Substitutions in a minibinder against a bacterial transcriptional antiterminator

The target is a bacterial transcriptional antiterminator, or possibly one domain of it. Its binding site centres on a helical stretch bearing acidic and hydrophobic side chains, bordered by strand and loop residues.

Target sequence: MNTYQPLNCDLYDYLEIACMHGYRLQVELVDGPGFVARALDTHTAASKEEFLVLQTDEGRQDVRLDRLLAITPLDPGASFGRVELAGRVCSI

Starting binder, 87 residues: DSLNRLNLSPRRRRLIAIFMQRALALQRRHRNGGRVTRQEVFDVLEEIAEAFGDPRIAKFVERQKARKAHSPVREVIGLLLRLLRRL

The two are predicted to dock like this:
Amino acid sequence: MNTYQPLNCDLYDYLEIACMHGYRLQVELVDGPGFVARALDTHTAASKEEFLVLQTDEGRQDVRLDRLLAITPLDPGASFGRVELAGRVCSI
Amino acid sequence: DSLNRLNLSPRRRRLIAIFMQRALALQRRHRNGGRVTRQEVFDVLEEIAEAFGDPRIAKFVERQKARKAHSPVREVIGLLLRLLRRL
Repeated sequence: MNTYQPLNCDLYDYLEIACMHGYRLQVELVDGPGFVARALDTHTAASKEEFLVLQTDEGRQDVRLDRLLAITPLDPGASFGRVELAGRVCSI
Repeated sequence: DSLNRLNLSPRRRRLIAIFMQRALALQRRHRNGGRVTRQEVFDVLEEIAEAFGDPRIAKFVERQKARKAHSPVREVIGLLLRLLRRL
């Protein structure tokens, strides 16, 4: 399914906060195995699809935001715990 | 170094408290039907970035101003509060 569903606006802020701190995240996916990676940035493609840019031991990986089930910062003293992202749509 | 160190300096705690009071005042005004503009909220975000002097906060603020340039004021106030709670 190629249709992108925008992430909930409040939940997007958590992704930006994670990038601001450079947190290591436990990343859970809706459609694959989870993994650990450091939050680097967010990116919006020309298609208007939005991605979380992650650094793994194997290199850079961009994850479209609608594939994210949840993120959990692993850094000691992180300002938030597990945040579930899946199935949330930005409402006005 | 993480912005979320467990032992925040007294200065940082005071700054967060000051800005939180201002953010809550904007929220109350908006909820009570008073006028709050996006620019007023963006101005507070800019002041936070200047006060903390951290380029990571400054990048966050500039990115969010662009992203939320057309968002409802309530969402921009929410962003301000979420930032302050997670500094």

All structures and outcomes here are computed, and none has been confirmed by experiment. Each variant makes one substitution in the binder and is compared with the running best, initially the starting design.

1. Problem: Does F60W help or hurt? Solution: It is predicted to hurt. F60, on binder helix 3, lies against target E16, I17 and M20. With tryptophan there, the binder can no longer be placed reliably on the target, perhaps because the larger ring does not fit this patch. F60 stays.

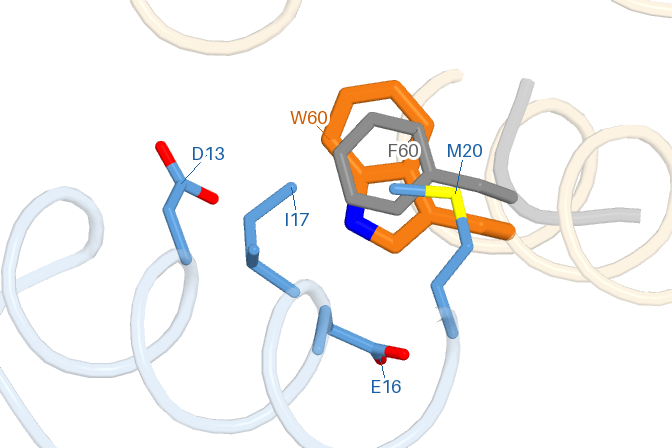
F60W beside target D13, E16, I17 and M20, with the old side chain gray, the new one orange and target residues blue. Throughout, dashed lines are the polar contacts of just the one model drawn; only those that persist from model to model count as bonds in the text.

2. Problem: How does R67Y alter the interaction between binder and target? Solution: The predicted interaction is diminished. From helix 3, R67 rests against target Y12 and forms a salt bridge with E50. Tyrosine cannot supply that positive charge, which may be why the variant has no convincing bound arrangement. R67 is kept.

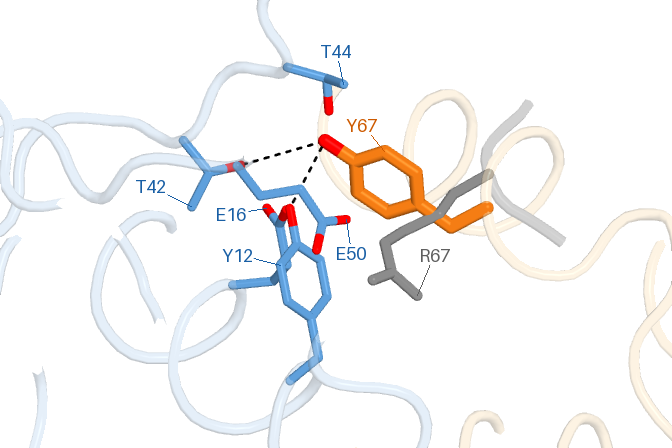
R67Y with target Y12, E16, T42, T44 and E50.

3. Problem: After E75S, how well is this binder expected to bind? Solution: Probably about as well as before. E75, on helix 4, only grazes target C9 and I92, and serine makes no lasting contact. There seems to be little to lose here, and the running best is unchanged.

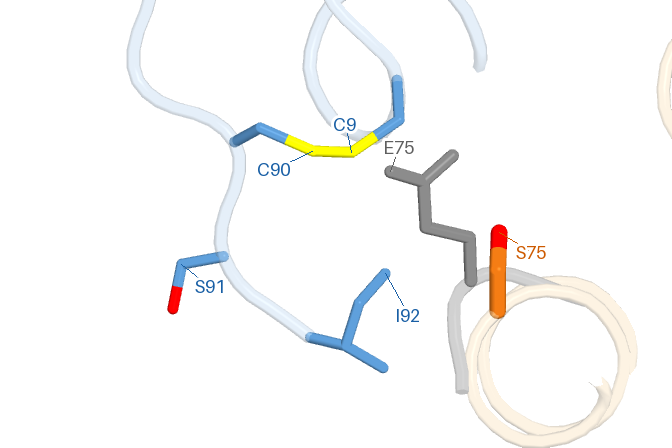
E75S near target C9, C90, S91 and I92.

4. Problem: Tighter or looser binding after K59E? Solution: Looser, by prediction. K59 on helix 3 forms a salt bridge with target D41. Glutamate presumably turns that attraction into repulsion, and the binder's placement becomes uncertain. K59 stays.

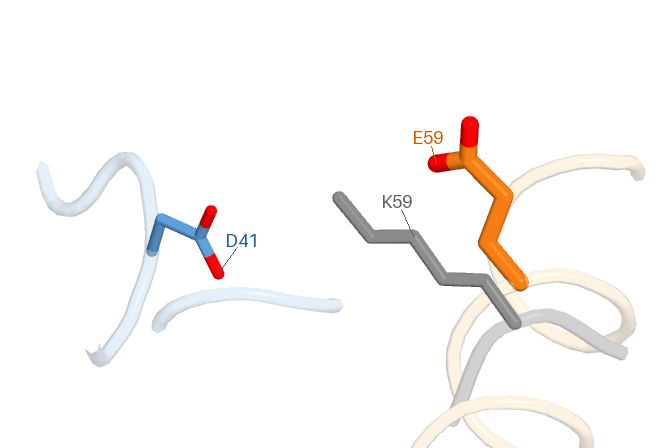
K59E and target D41.

5. Problem: Does R63P help or hurt? Solution: It hurts predicted binding. R63, on helix 3, pairs with the charges of target E16 and D41 and hydrogen-bonds to T42. Proline offers none of these interactions and tends to disrupt helices. Either effect could explain why no dependable complex emerges, and the substitution is dropped.

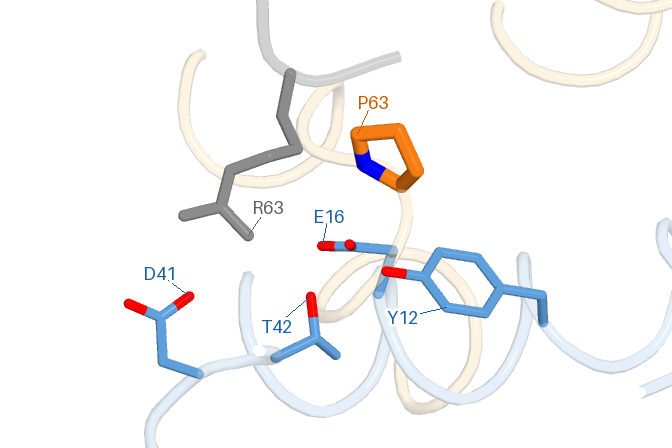
R63P laid onto the earlier design's pose, with target Y12, E16, D41 and T42.

6. Problem: What does L79R do to the interaction? Solution: It leaves the predicted strength essentially unaltered. L79 on helix 4 touches target D13, and arginine keeps that contact while adding salt bridges to D10 and D13. Binder Q64 gains a hydrogen bond to target E16 and binder R82 reaches target I17, but binder R63 loses its bridge to E16. The gains and losses may offset each other, and L79 remains in the running best.

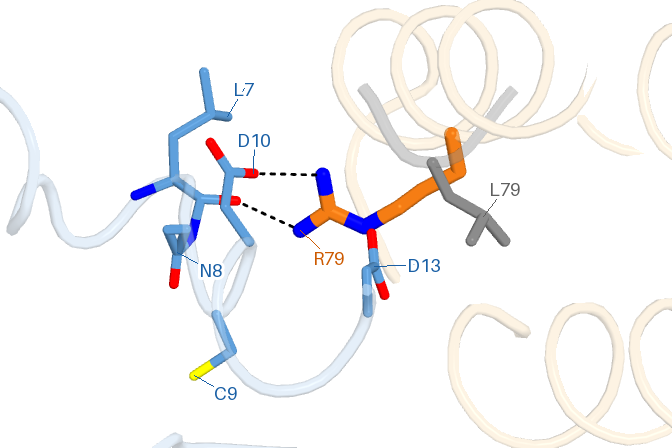
L79R with target L7, N8, C9, D10 and D13.

7. Problem: After R82Y, how well is the binder predicted to bind? Solution: Probably less well than before. R82 on helix 4 lies against target D10 and D13 and forms salt bridges with both. A neutral ring seems a poor partner for these two carboxylates, and the variant finds no well-defined position on the target. R82 stays.

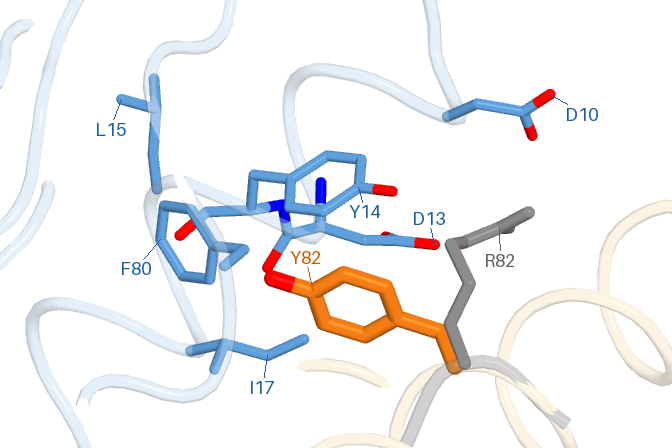
R82Y superimposed on the earlier design's pose, with target D10, D13, Y14, L15, I17 and F80.

8. Problem: Tighter or looser binding after R56V? Solution: Looser, as modelled. R56 on helix 3 leans on target M20, a reminder that arginine provides packing surface as well as charge. With valine, the bound arrangement is unreliable. Its short, branched side chain may fail to reach M20 or may suit the helix less well. R56 is retained.

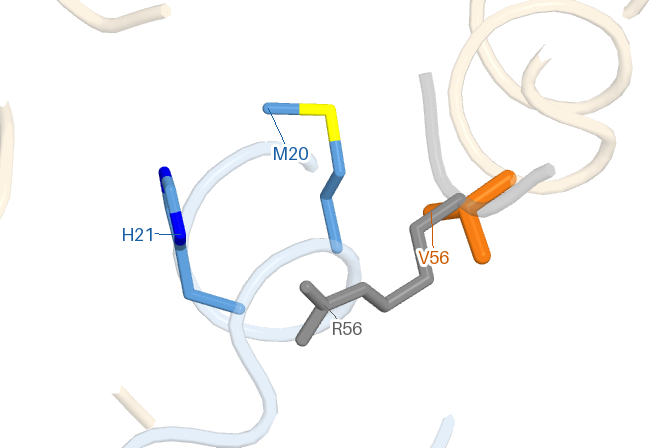
R56V beside target M20 and H21.

9. Problem: Does K68S help or hurt? Solution: It is expected to hurt. K68 on helix 3 makes a salt bridge with target D13. Serine is short and uncharged, and losing this pairing plausibly explains why the binder no longer docks convincingly. K68 stays.

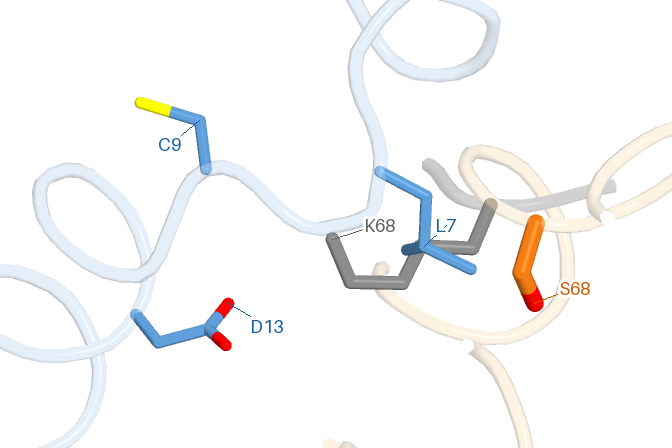
K68S with target L7, C9 and D13.

10. Problem: How does Q64D change the interaction with the target? Solution: The computed interaction is diminished. Q64 on helix 3 only brushes target Y12, D13 and E16, yet aspartate leaves the binder without a reliable placement. The likely cause is a new negative charge beside two acidic residues. Q64 is kept.

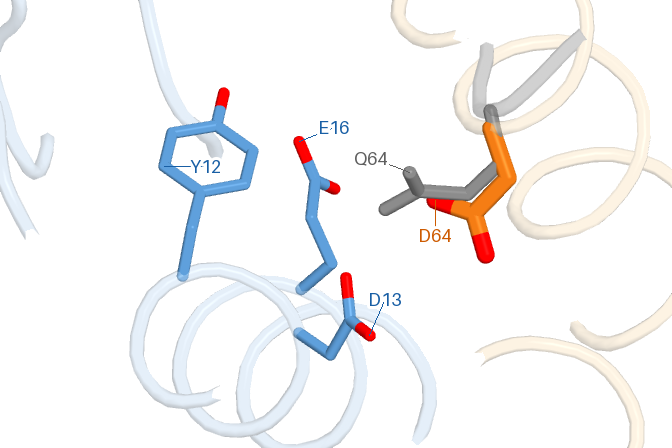
Q64D laid onto the earlier design's pose, with target Y12, D13 and E16.

11. Problem: After R86N, how well is this binder expected to bind? Solution: Probably better than before. R86 on helix 4 contacts target Y14, I17 and S79, with a hydrogen bond to Y14 and a backbone hydrogen bond to H21. Asparagine gives up Y14, keeps the rest and adds a hydrogen bond to S79, while binder R82 gains contact with target I17. The new bond or the removal of a long charged side chain may be responsible. This variant becomes the running best.

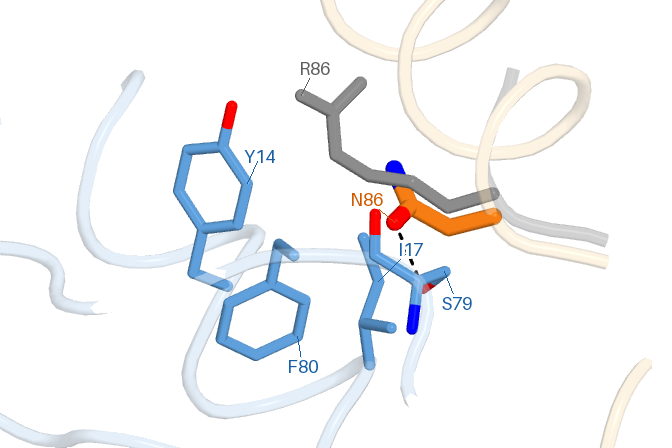
R86N among target Y14, I17, S79 and F80.

12. Problem: Tighter or looser binding after K68E? Solution: Looser, in the prediction. The salt bridge from helix 3 to target D13 gives way to two negative charges close together, and binder R82 loses touch with target I17. Taken with K68S, this suggests that the positive charge itself matters. K68 stays.

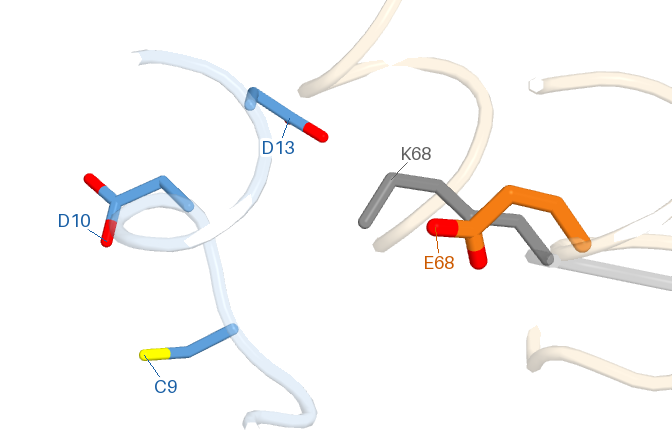
K68E near target C9, D10 and D13.

13. Problem: Does R63K help or hurt? Solution: It is predicted to help. Lysine on helix 3 preserves arginine's salt bridges to target E16 and D41 and its hydrogen bonds to the side chain and backbone of T42. It also settles against E16, as does binder Q64, which gains a hydrogen bond to that residue. The slimmer charged tip may allow a closer fit. R63K joins R86N in the running best.

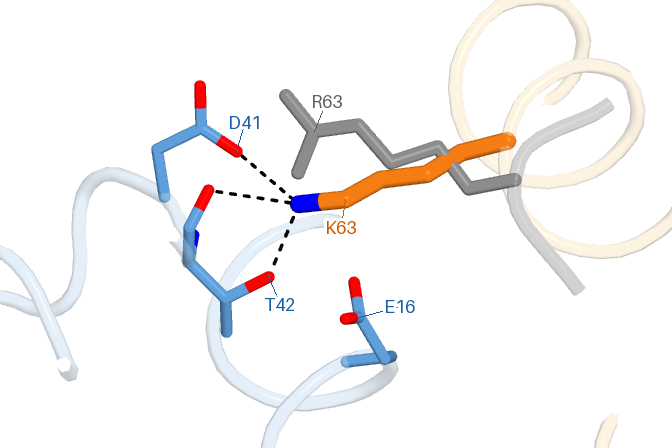
R63K with target E16, D41 and T42.

14. Problem: How does R67K alter the interaction? Solution: The modelled interaction is about the same. Lysine at this helix 3 position reproduces both the contact with target Y12 and the salt bridge to E50. Given the result with tyrosine, a long positive side chain appears to be what counts. The running best keeps R67.

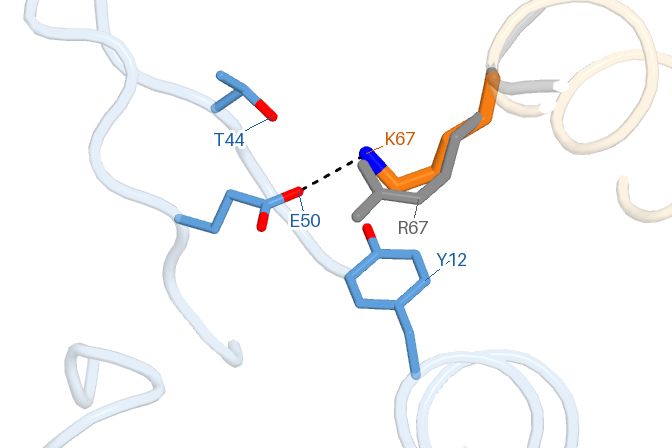
R67K beside target Y12, T44 and E50.

15. Problem: After L79M, how well is the binder predicted to bind? Solution: Probably better than before. Methionine on helix 4 sits against target D13 as leucine does, so the local contact does not explain the gain. Elsewhere, binder Q64 shifts its hydrogen bond from target E16 to D13, binder L87 gains contact with target M20, and binder K63 loses its salt bridge to E16. The flexible methionine may let the interface settle differently. L79M is carried forward.

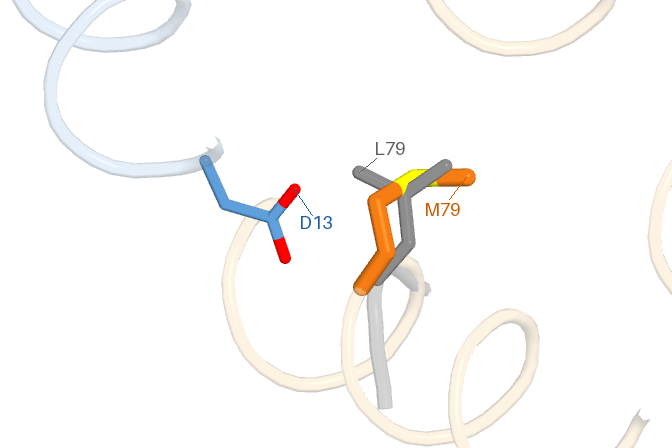
L79M and target D13.

16. Problem: Tighter or looser binding after F60L? Solution: Neither, really, as computed. Leucine on helix 3 covers target E16, I17 and M20 as phenylalanine does, although binder R82 loses contact with I17. Considering F60W too, this patch seems to suit a hydrophobic side chain of moderate size, aromatic or not. F60 stays.

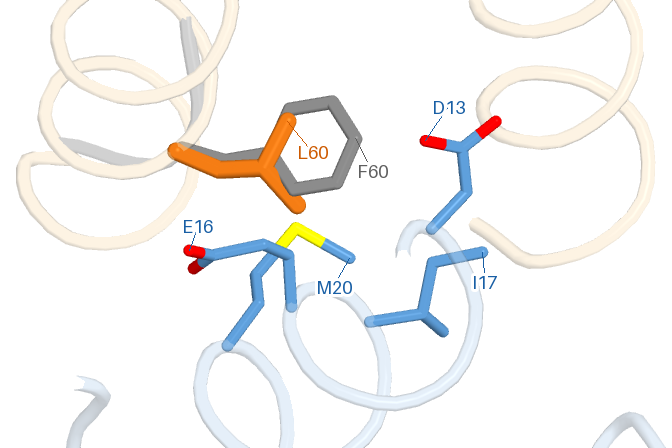
F60L with target D13, E16, I17 and M20.

17. Problem: Does K59A help or hurt? Solution: It hurts modelled binding. Alanine on helix 3 loses the salt bridge to target D41 and makes no consistent contact of its own. Binder K63 regains its bridge to target E16 and binder R67 adds a hydrogen bond to target Y12, but binder Q64 loses its bond to target D13 and binder L87 leaves target M20. Since both removing and reversing the charge are unfavorable, the bridge from K59 probably matters. K59 is kept.

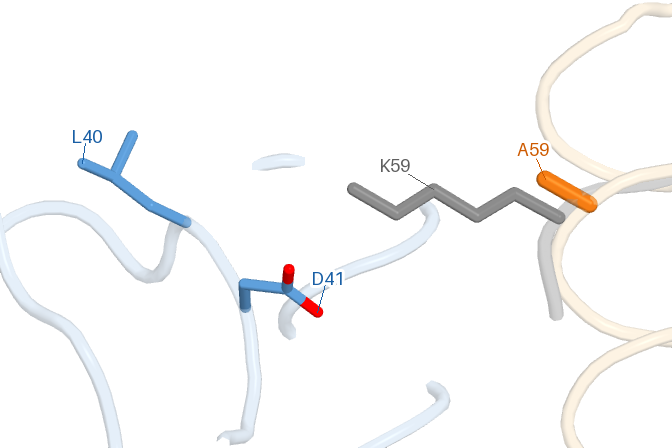
K59A near target L40 and D41.

18. Problem: What does N86Y do to the interaction? Solution: It leaves predicted binding about where it was. Tyrosine on helix 4 keeps the contacts with target I17, S79 and H21, adds Y14 and F80, and hydrogen-bonds to S79 through backbone instead. Binder R82 loses contact with target I17. Touching more of the target brings no evident advantage, and asparagine's particular hydrogen bond appears replaceable. N86 stays.

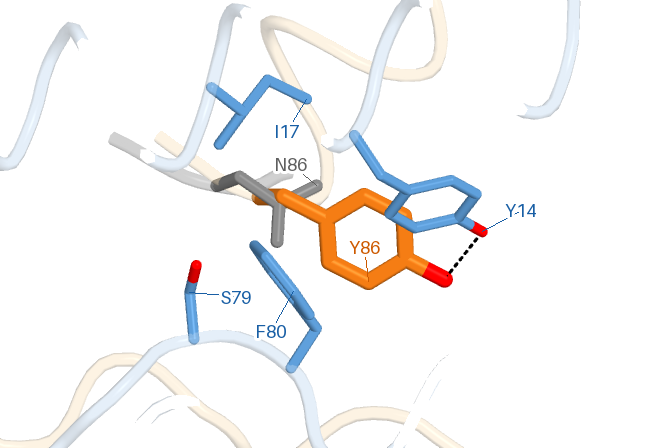
N86Y among target Y14, I17, S79 and F80.

The best design overall carries R63K, L79M and R86N. Its predicted binding is far better than that of the starting design, and its interface is modelled with confidence.

Final sequence: DSLNRLNLSPRRRRLIAIFMQRALALQRRHRNGGRVTRQEVFDVLEEIAEAFGDPRIAKFVEKQKARKAHSPVREVIGMLLRLLRNL

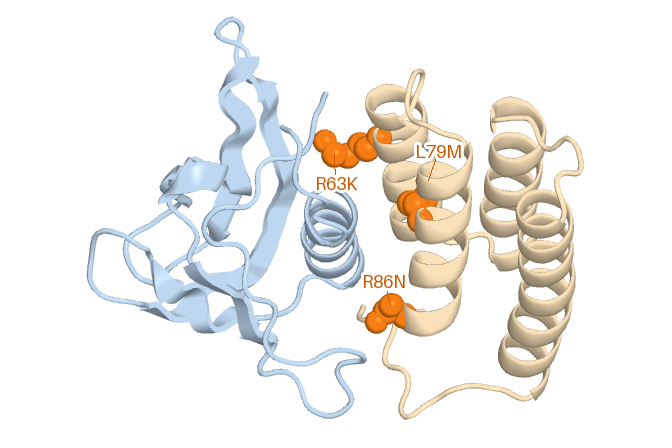
The final complex, with the target pale blue, the binder pale orange and side chains that differ from the start as orange spheres.

The predictions favor a binder that meets this target's acidic residues with long, positive side chains. Binder K59 and K63 pair with target D41, binder R67 with target E50, binder K68 with target D13, and binder R82 with target D10 and D13. Lysine is preferred to arginine at position 63, while either serves at 67.

They also favor hydrophobic cover over target I17 and M20, supplied by phenylalanine or leucine at binder position 60, with binder L3, I57, L83 and L87 gathered around M20. Methionine is the preferred residue of those tried at binder position 79. At 86, asparagine is favored over arginine, and tyrosine does about as well as asparagine. Position 75 tolerates serine in place of glutamate.

The predictions disfavor acidic residues at binder positions 59, 64 and 68, and the neutral replacements tried at 59, 67, 68 and 82. They also weigh against valine at 56, a ring as large as tryptophan at 60, and proline within the helix at 63.